# Substitutions in a nanobody against a TfoX N-terminal domain-containing protein

The target is a TfoX N-terminal domain-containing protein from Alphaproteobacteria.

Target sequence: MDDRLKTEWYKLVRAMMAAHSDIESGRMMSADALLCRGKVFVFFSTKGGGIGLGARVGREADVSMLGLSHWQHLAPFKTKPPMKDWIVVGEADQAQWRKVADHCYKKALKRT

Starting nanobody, numbered sequentially along the chain: EVQLVESGGGLVQAGGSLRLSCVASGIDFEFNIMAWYRQPPGNERDWVATIDDDDTEYADSVKGRFTVSRDNAKNTLYLQMNSLEPEDTATYYCWDFEEQIWGQGTLVTVSS

Structure prediction before any mutation:
């Protein structure tokens, strides 16, 4: 299962980088990530909310607009509360990863 | 406004040691997750170490030689680098998870 989701992550990376010349690959600490203008907007999460797409949606994001059934706020640190501006989108909504990544990319452009 | 200022870089011979500092302002330092990255000349910036409270994580290439720590009273993040190798030559950056802000970097040159 981890291998299948990692394969889907690589497919997403190729699609996003092919679509946008200002997206770069990089690292969110130990995790593989995509960056826009030096800031991570999605990464492949293995902790803090299950295995899936980590995505910076913003503190005031209405996640319900993304059509997700099963998501959690990122919580990689057991002694700290979940991160309100990040979510993890797992296998149940893997088909929605591209839509989520597109959304977060657009928000990243506005932060700069 | 978040600001991170690195210092302590310099020229050192292989086998030597340096301690880098990163003074942070404009963040809730005690509860933030902090990291060190480095960018070797002509290469991409890559992750070195992360600290969350007392929990630390290191890239394989620096395990056992580098130690990340922090002093919350001084809002300062440290990187103790021992047994330095020429391959450790890079500009070292501190980074905060919450805002994804970088410092200006401090250059470490390790001569053979």
């Amino acid at each position: 299962m981890d291998d299948r989701l990692k394969t889907e992550w690589y497919k997403l990376v190729r699609a996003m980088m092919a679509a946008h010349s200002d997206i770069e690959s990089g690292r969110m600490m130990s995790a593989d990530a995509l960056l826009c203008r030096g800031k991570v907007f999605v990464f492949f999460s293995t902790k803090g909310g299950g295995i899936g797409l980590g995505a910076r949606v913003g503190r005031e994001a209405d996640v319900s607009m993304l059509g997700l059934s099963h998501w959690q706020h990122l919580a990689p640190f057991k002694t700290k509360p979940p991160m309100k501006d990040w979510i993890v989108v797992g296998e149940a909504d893997q088909a929605q990863w591209r839509k989520v990544a597109d959304h977060c990319y657009k928000k990243a452009l506005k932060r700069t | 406004e978040v600001q991170l200022v690195e210092s302590g870089g310099g020229l050192v011979q292989a086998g030597g040691s340096l301690r880098l500092s990163c003074v942070a302002s404009g963040i809730d330092f005690e509860f933030n997750i902090m990291a060190w990255y480095r960018q070797p000349p002509g290469n991409e910036r890559d992750w070195v170490a992360t600290i969350d409270d007392d929990d630390t994580e290191y890239a394989d290439s620096v395990k056992g030689r580098f130690t990340v720590s922090r002093d919350n009273a001084k809002n300062t993040l440290y990187l103790q680098m021992n047994s330095l190798e020429p391959e450790d030559t890079a500009t070292y950056y501190c980074w905060d998870f919450e805002e994804q802000i970088w410092g200006q970097g401090t250059l470490v040159t390790v001569s053979s």

All structures and binding effects described here are computed, not measured.

## Isoleucine 33 to tyrosine

Changing isoleucine 33 to tyrosine in the binder's CDR1 is predicted to be highly damaging relative to the starting design, the initial reference. Ile33 rests against target loop residues Phe77 and Lys80, a space that may be too tight for a phenol ring. The candidate has no reliable modelled placement, so its contacts are unknown.

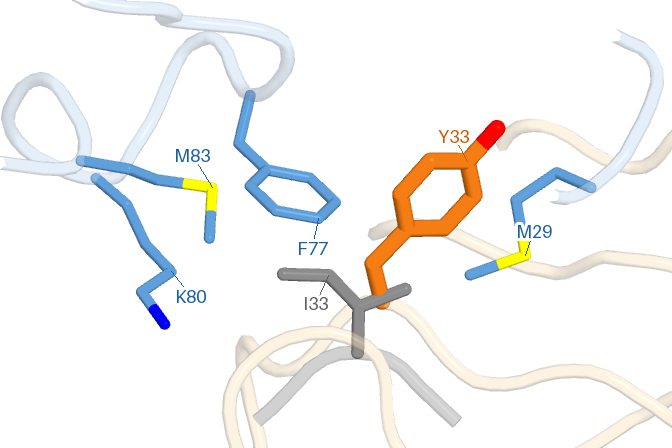
Isoleucine 33 to tyrosine near target Phe77 and Lys80, with the old side chain gray, the new one orange and target residues blue. Only one of the repeated predictions is pictured each time, with dashes for its possible hydrogen bonds; the discussion ignores those that don't recur across predictions.

## Phenylalanine 97 to tyrosine

With phenylalanine 97 to tyrosine in CDR3, predicted binding is weaker. Phe97 lies against target Met28, Met29 and Met83, and these nonpolar side chains probably accommodate an added hydroxyl poorly. The new arrangement is uncertain, and the reference stands.

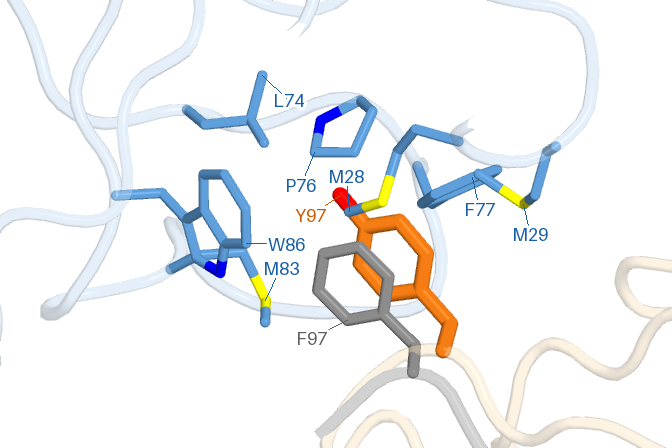
Phenylalanine 97 to tyrosine beside target Met28, Met29 and Met83.

## Glutamine 100 to asparagine

Glutamine 100 to asparagine in CDR3 is predicted to be strongly deleterious. Gln100 meets target strand residues Lys39 and Val40 and hydrogen-bonds to the Val40 backbone. A shorter amide may not reach that far, although the candidate yields no dependable structure to check.

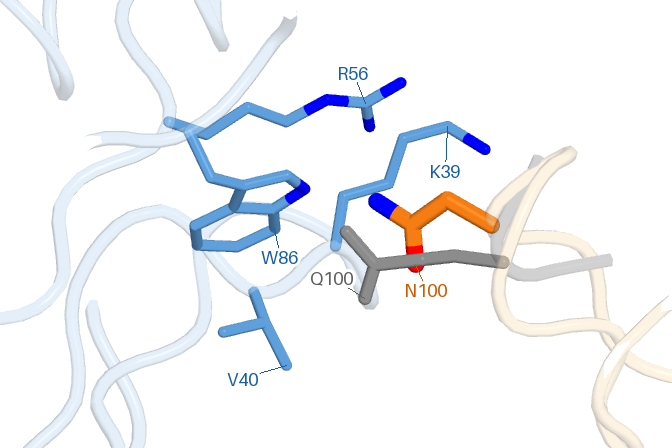
Glutamine 100 to asparagine near target Lys39 and Val40.

## Isoleucine 33 to aspartate

Predicted binding is much weaker with isoleucine 33 to aspartate, and the complex cannot be modelled with confidence. Aspartate could in principle pair with target Lys80, but losing nonpolar contact with Phe77 and the lysine's hydrocarbon stem plausibly costs more.

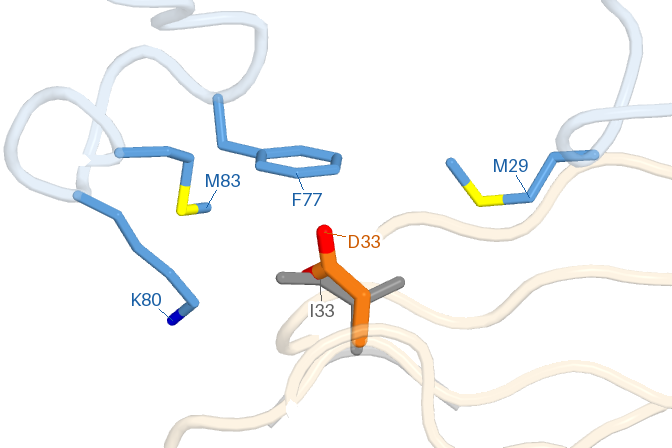
Isoleucine 33 to aspartate, laid onto the earlier design's pose, with target Phe77 and Lys80.

## Glutamate 98 to aspartate

Glutamate 98 to aspartate in CDR3 is predicted to be very damaging. Glu98 only grazes target Arg56 and Arg59, and the candidate's placement is unresolved. Such marginal contacts do not explain so large an effect from a substitution that keeps the charge.

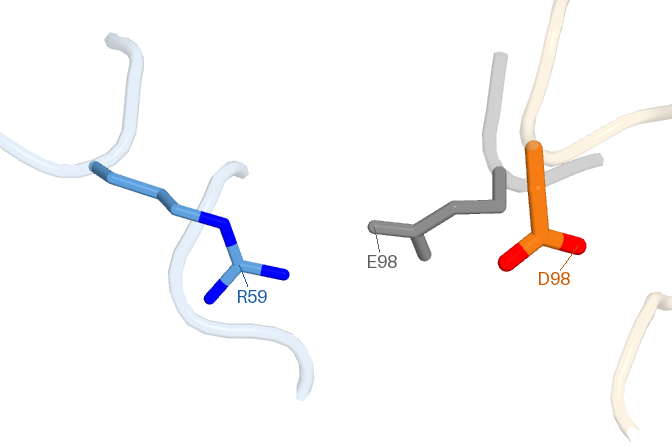
Glutamate 98 to aspartate near target Arg59.

## Glutamine 100 to methionine

For glutamine 100 to methionine, predicted binding is far weaker, with no trustworthy structure. Methionine has similar reach but no amide to bond with the target's Val40 backbone. Together with the asparagine result, this suggests that both length and polarity matter here.

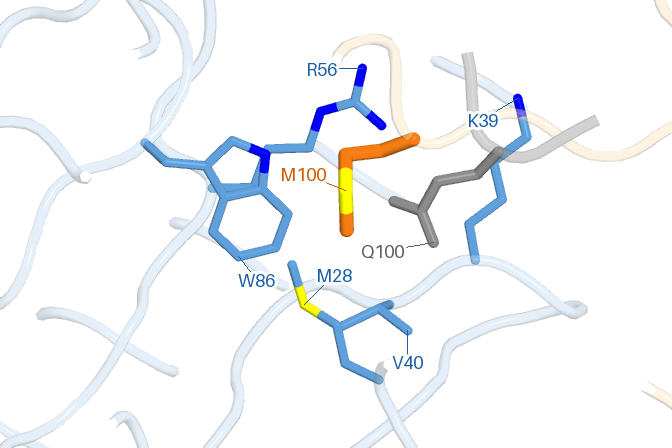
Glutamine 100 to methionine beside target Lys39 and Val40.

## Phenylalanine 31 to leucine

Phenylalanine 31 to leucine in CDR1 is predicted to be deleterious. Phe31 makes only glancing contact with target Lys80, and the candidate's position is uncertain. The ring may support the binder's own loop, but the contacts give no clear explanation.

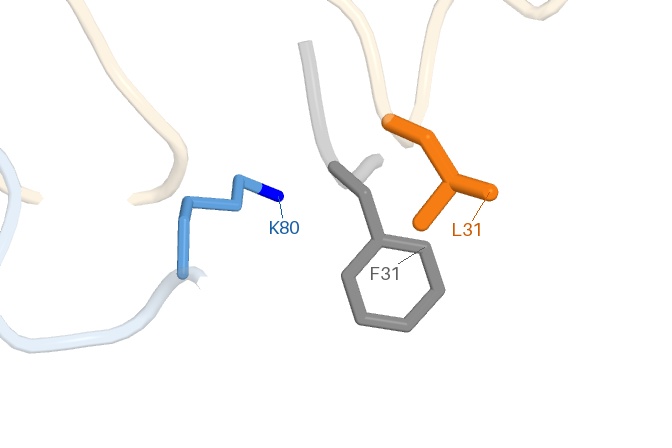
Phenylalanine 31 to leucine near target Lys80.

## Isoleucine 33 to tyrosine, threonine 50 to serine and phenylalanine 97 to aspartate

Combining isoleucine 33 to tyrosine, threonine 50 to serine in CDR2 and phenylalanine 97 to aspartate is predicted to be severely damaging. No credible complex emerges. Serine removes a methyl group beside target Met29, while aspartate brings charge to the methionine patch. Tyr33 is already unfavorable alone, so the effects of the other two cannot be inferred.

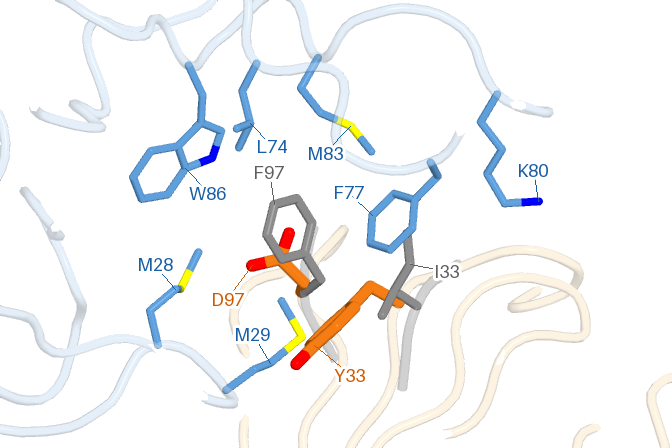
Phenylalanine 97 to aspartate and isoleucine 33 to tyrosine, laid onto the earlier design's pose, with target Met28, Met29, Phe77 and Lys80.

## Isoleucine 33 to methionine

Isoleucine 33 to methionine makes predicted binding much weaker and leaves the placement in doubt. Hydrophobicity alone thus seems insufficient against target Phe77 and Lys80, where isoleucine's compact, branched shape may matter. The starting design remains the reference.

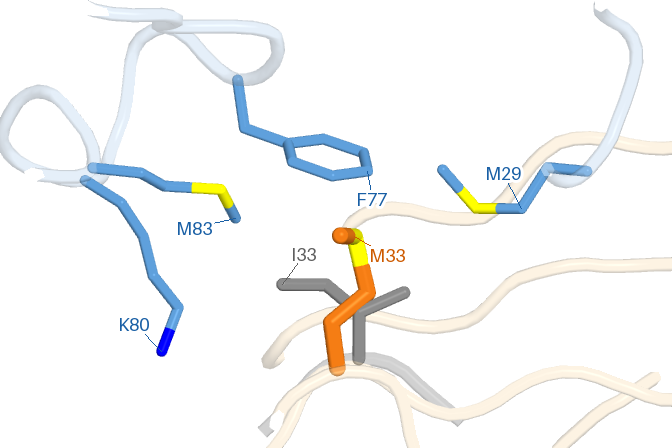
Isoleucine 33 to methionine among target Met29, Phe77, Lys80 and Met83.

## Threonine 50 to asparagine

Threonine 50 to asparagine is predicted to be beneficial. Asn50 lies against target Met29 as threonine does, and binder Glu57 gains a hydrogen bond to target Ser30. The benefit may therefore be indirect, through a better fit of CDR2 to this target loop. This candidate becomes the reference.

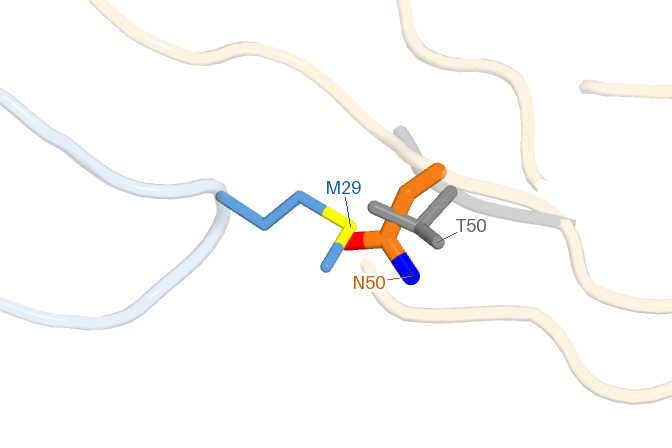
Threonine 50 to asparagine beside target Met29.

## Phenylalanine 97 to leucine

Predicted binding is stronger with phenylalanine 97 to leucine. In the reference, the ring touches target Met28, Met29, Phe77, Met83 and Trp86. Leucine gives up Met29 and Trp86, while binder Asp53 gains a salt bridge to target Lys80. A smaller nonpolar side chain may let the surfaces settle together, consistent with the poorer result for tyrosine. Leu97 is carried forward.

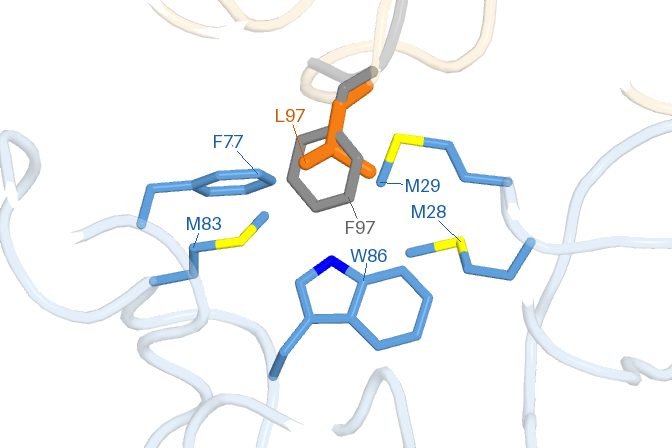
Phenylalanine 97 to leucine among target Met28, Met29, Phe77, Met83 and Trp86.

## Asparagine 32 to serine, aspartate 52 to phenylalanine and aspartate 55 to glutamate

Asparagine 32 to serine in CDR1, with aspartate 52 to phenylalanine and aspartate 55 to glutamate in CDR2, is predicted to be advantageous. Neither residue at position 32 contacts the target consistently. Asp52 touches target Phe77, hydrogen-bonds to Thr79 and forms a salt bridge with Lys80, whereas Phe52 lies against all three without those polar bonds. Asp55 only brushes target Lys78, but the longer Glu55 reaches Phe77 and Lys78 and hydrogen-bonds to the Lys78 backbone.

Elsewhere, binder Ile33 gains contact with target Met83, binder Asp53 loses its bonds to Thr79 and Lys80, and binder Trp95 leaves Met28. Broader coverage of the Phe77 loop plausibly outweighs these losses, though no single substitution can be credited. All three enter the reference.

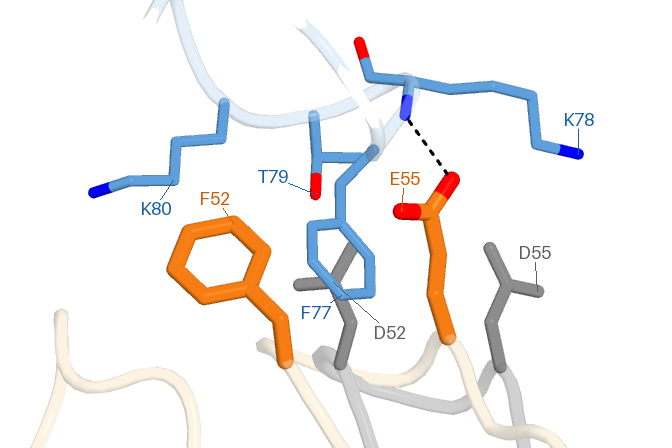
Aspartate 52 to phenylalanine and aspartate 55 to glutamate along target Phe77, Lys78, Thr79 and Lys80.

## Aspartate 53 to asparagine

Aspartate 53 to asparagine in CDR2 is predicted to be beneficial. Asp53 now scarcely reaches target Thr79, whereas Asn53 hydrogen-bonds to it, and the binder's Phe31 backbone gains a hydrogen bond to target Lys80. With the salt bridge already gone, a neutral amide that can both donate and accept may suit the site better. The reference now includes Asn53.

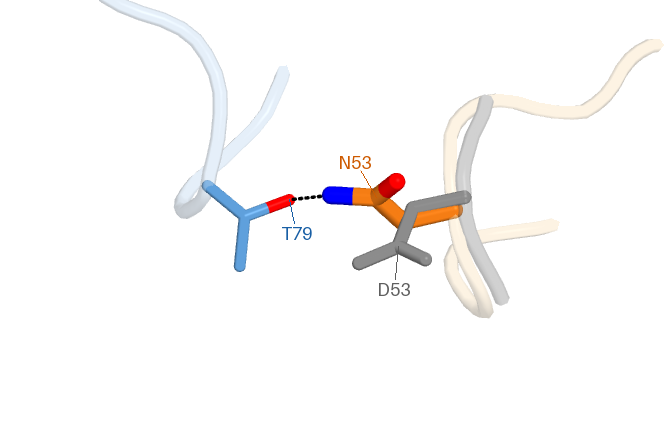
Aspartate 53 to asparagine beside target Thr79.

## Asparagine 50 to threonine, phenylalanine 52 to glutamate and glutamate 98 to glutamine

Together, asparagine 50 to threonine, phenylalanine 52 to glutamate and glutamate 98 to glutamine make predicted binding far weaker. Thr50 keeps target Met29 and adds Phe77, while Glu52 keeps Phe77 and Lys80 but loses Thr79. Gln98 retains a backbone hydrogen bond to target Arg56 and removes a negative charge near target Asp85.

The binder also loses the hydrogen bonds from Asn53 to Thr79 and from Glu57 to Ser30, along with Ile33's contact with Met29. A looser CDR2 fit may outweigh any charge relief, but the individual effects are inseparable. None is retained.

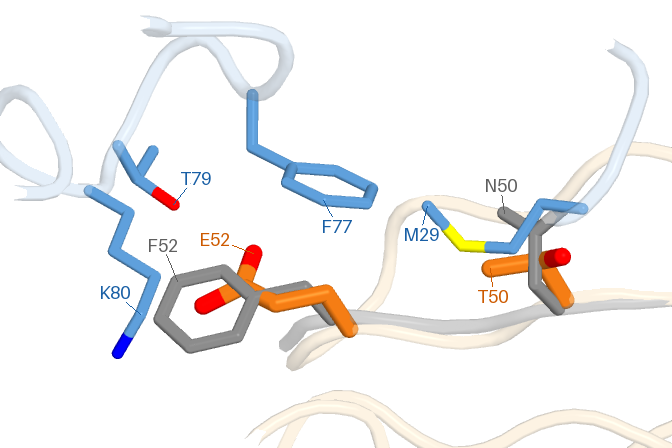
Phenylalanine 52 to glutamate and asparagine 50 to threonine with target Met29, Phe77, Thr79 and Lys80.

## Glutamate 98 to tyrosine

Glutamate 98 to tyrosine is predicted to be strongly deleterious. Tyrosine removes the like-charge pairing with target Asp85 and touches Met83, but the backbone hydrogen bond to Arg56 disappears. Binder Ile33 also loses target Lys80 and Met83, and Phe52 loses Thr79, suggesting that the ring disturbs neighboring contacts. The reference keeps Glu98.

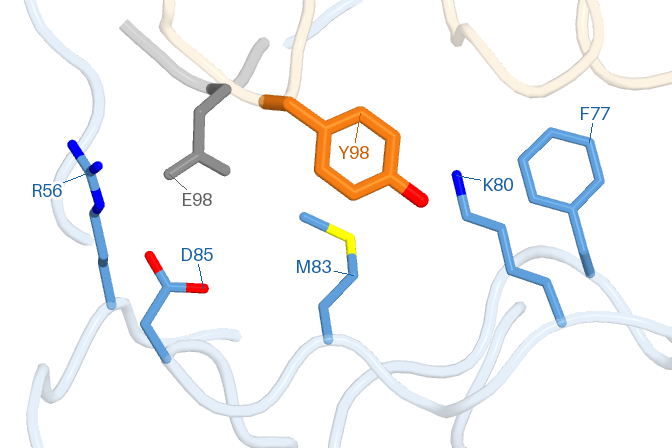
Glutamate 98 to tyrosine near target Arg56, Met83 and Asp85.

## Isoleucine 33 to leucine

With isoleucine 33 to leucine, predicted binding is much weaker. Ile33 touches target Met29, Phe77, Lys80 and Met83; leucine trades the last two for Pro76. Binder Phe52 moves from Phe77 and Thr79 toward Lys47, and binder Asp46 loses its salt bridge to Arg27. New contacts from binder Asp28 and Phe31 to target Lys80 apparently do not compensate. Even an isomer seems to shift the interface, so Ile33 stays.

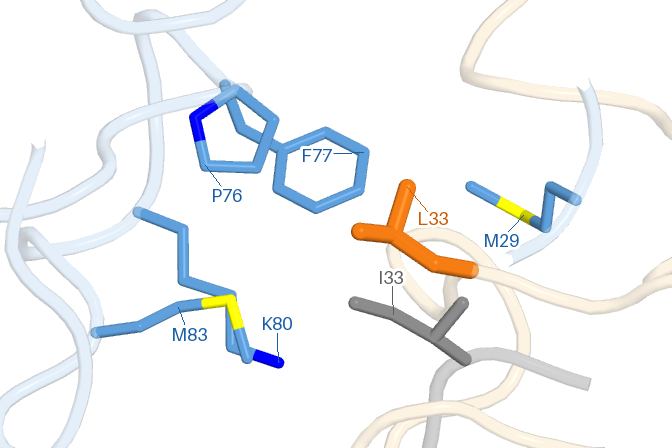
Isoleucine 33 to leucine among target Met29, Pro76, Phe77, Lys80 and Met83.

## Phenylalanine 52 to leucine

Phenylalanine 52 to leucine is predicted to be damaging. Leucine keeps the ring's contacts with target Phe77 and Lys80 but misses Thr79, although binder Trp102 gains a hydrogen bond to the target's Gly38 backbone. The broader ring probably covers this loop better, and it is retained.

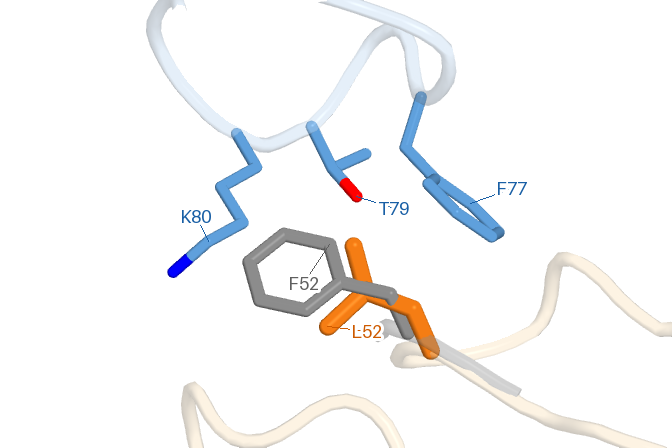
Phenylalanine 52 to leucine beside target Phe77, Thr79 and Lys80.

## Final design and target preferences

The best design is the reference established by aspartate 53 to asparagine, carrying Ser32, Asn50, Phe52, Asn53, Glu55 and Leu97. Its interface is confidently modelled, and its predicted binding is much stronger than the starting design's.

Final sequence: EVQLVESGGGLVQAGGSLRLSCVASGIDFEFSIMAWYRQPPGNERDWVANIFNDETEYADSVKGRFTVSRDNAKNTLYLQMNSLEPEDTATYYCWDLEEQIWGQGTLVTVSS

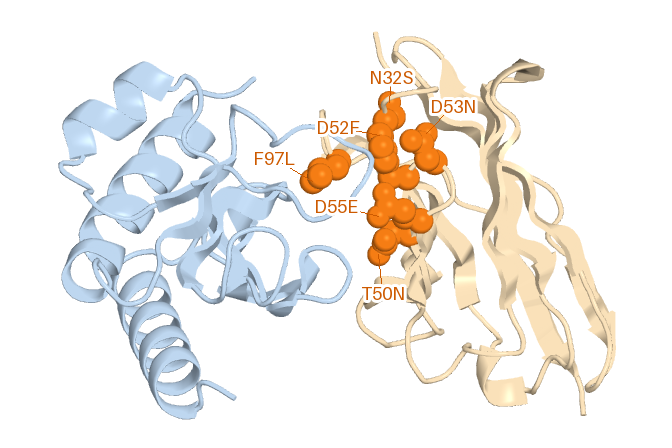
The whole final complex, with the target pale blue, the binder pale orange and side chains that differ from the start as orange spheres.

Along the target's Phe77 to Lys80 loop, the predictions favor isoleucine at binder position 33, an aromatic ring at 52 and a neutral amide at 53. Glu55 adds backbone hydrogen bonds there, though its contribution is not isolated. Around target Met28, Met29 and Met83, they favor a modest nonpolar side chain at 97 and asparagine at 50. At the target's Val40 strand, they favor a long amide at 100.

Other modelled contacts are never tested directly. Binder Tyr37 bonds to the backbone of target Arg27 and Met29, Trp47 and Trp95 flank Met29, and Asp46 and Glu57 pair with Arg27 and Lys47.

The predictions disfavor every tested replacement of binder Ile33, Gln100 and Glu98, despite the last one's proximity to target Asp85. They also disfavor tyrosine at 97 and leucine at 31 or 52, so chemical similarity alone is a poor guide to what this surface accepts.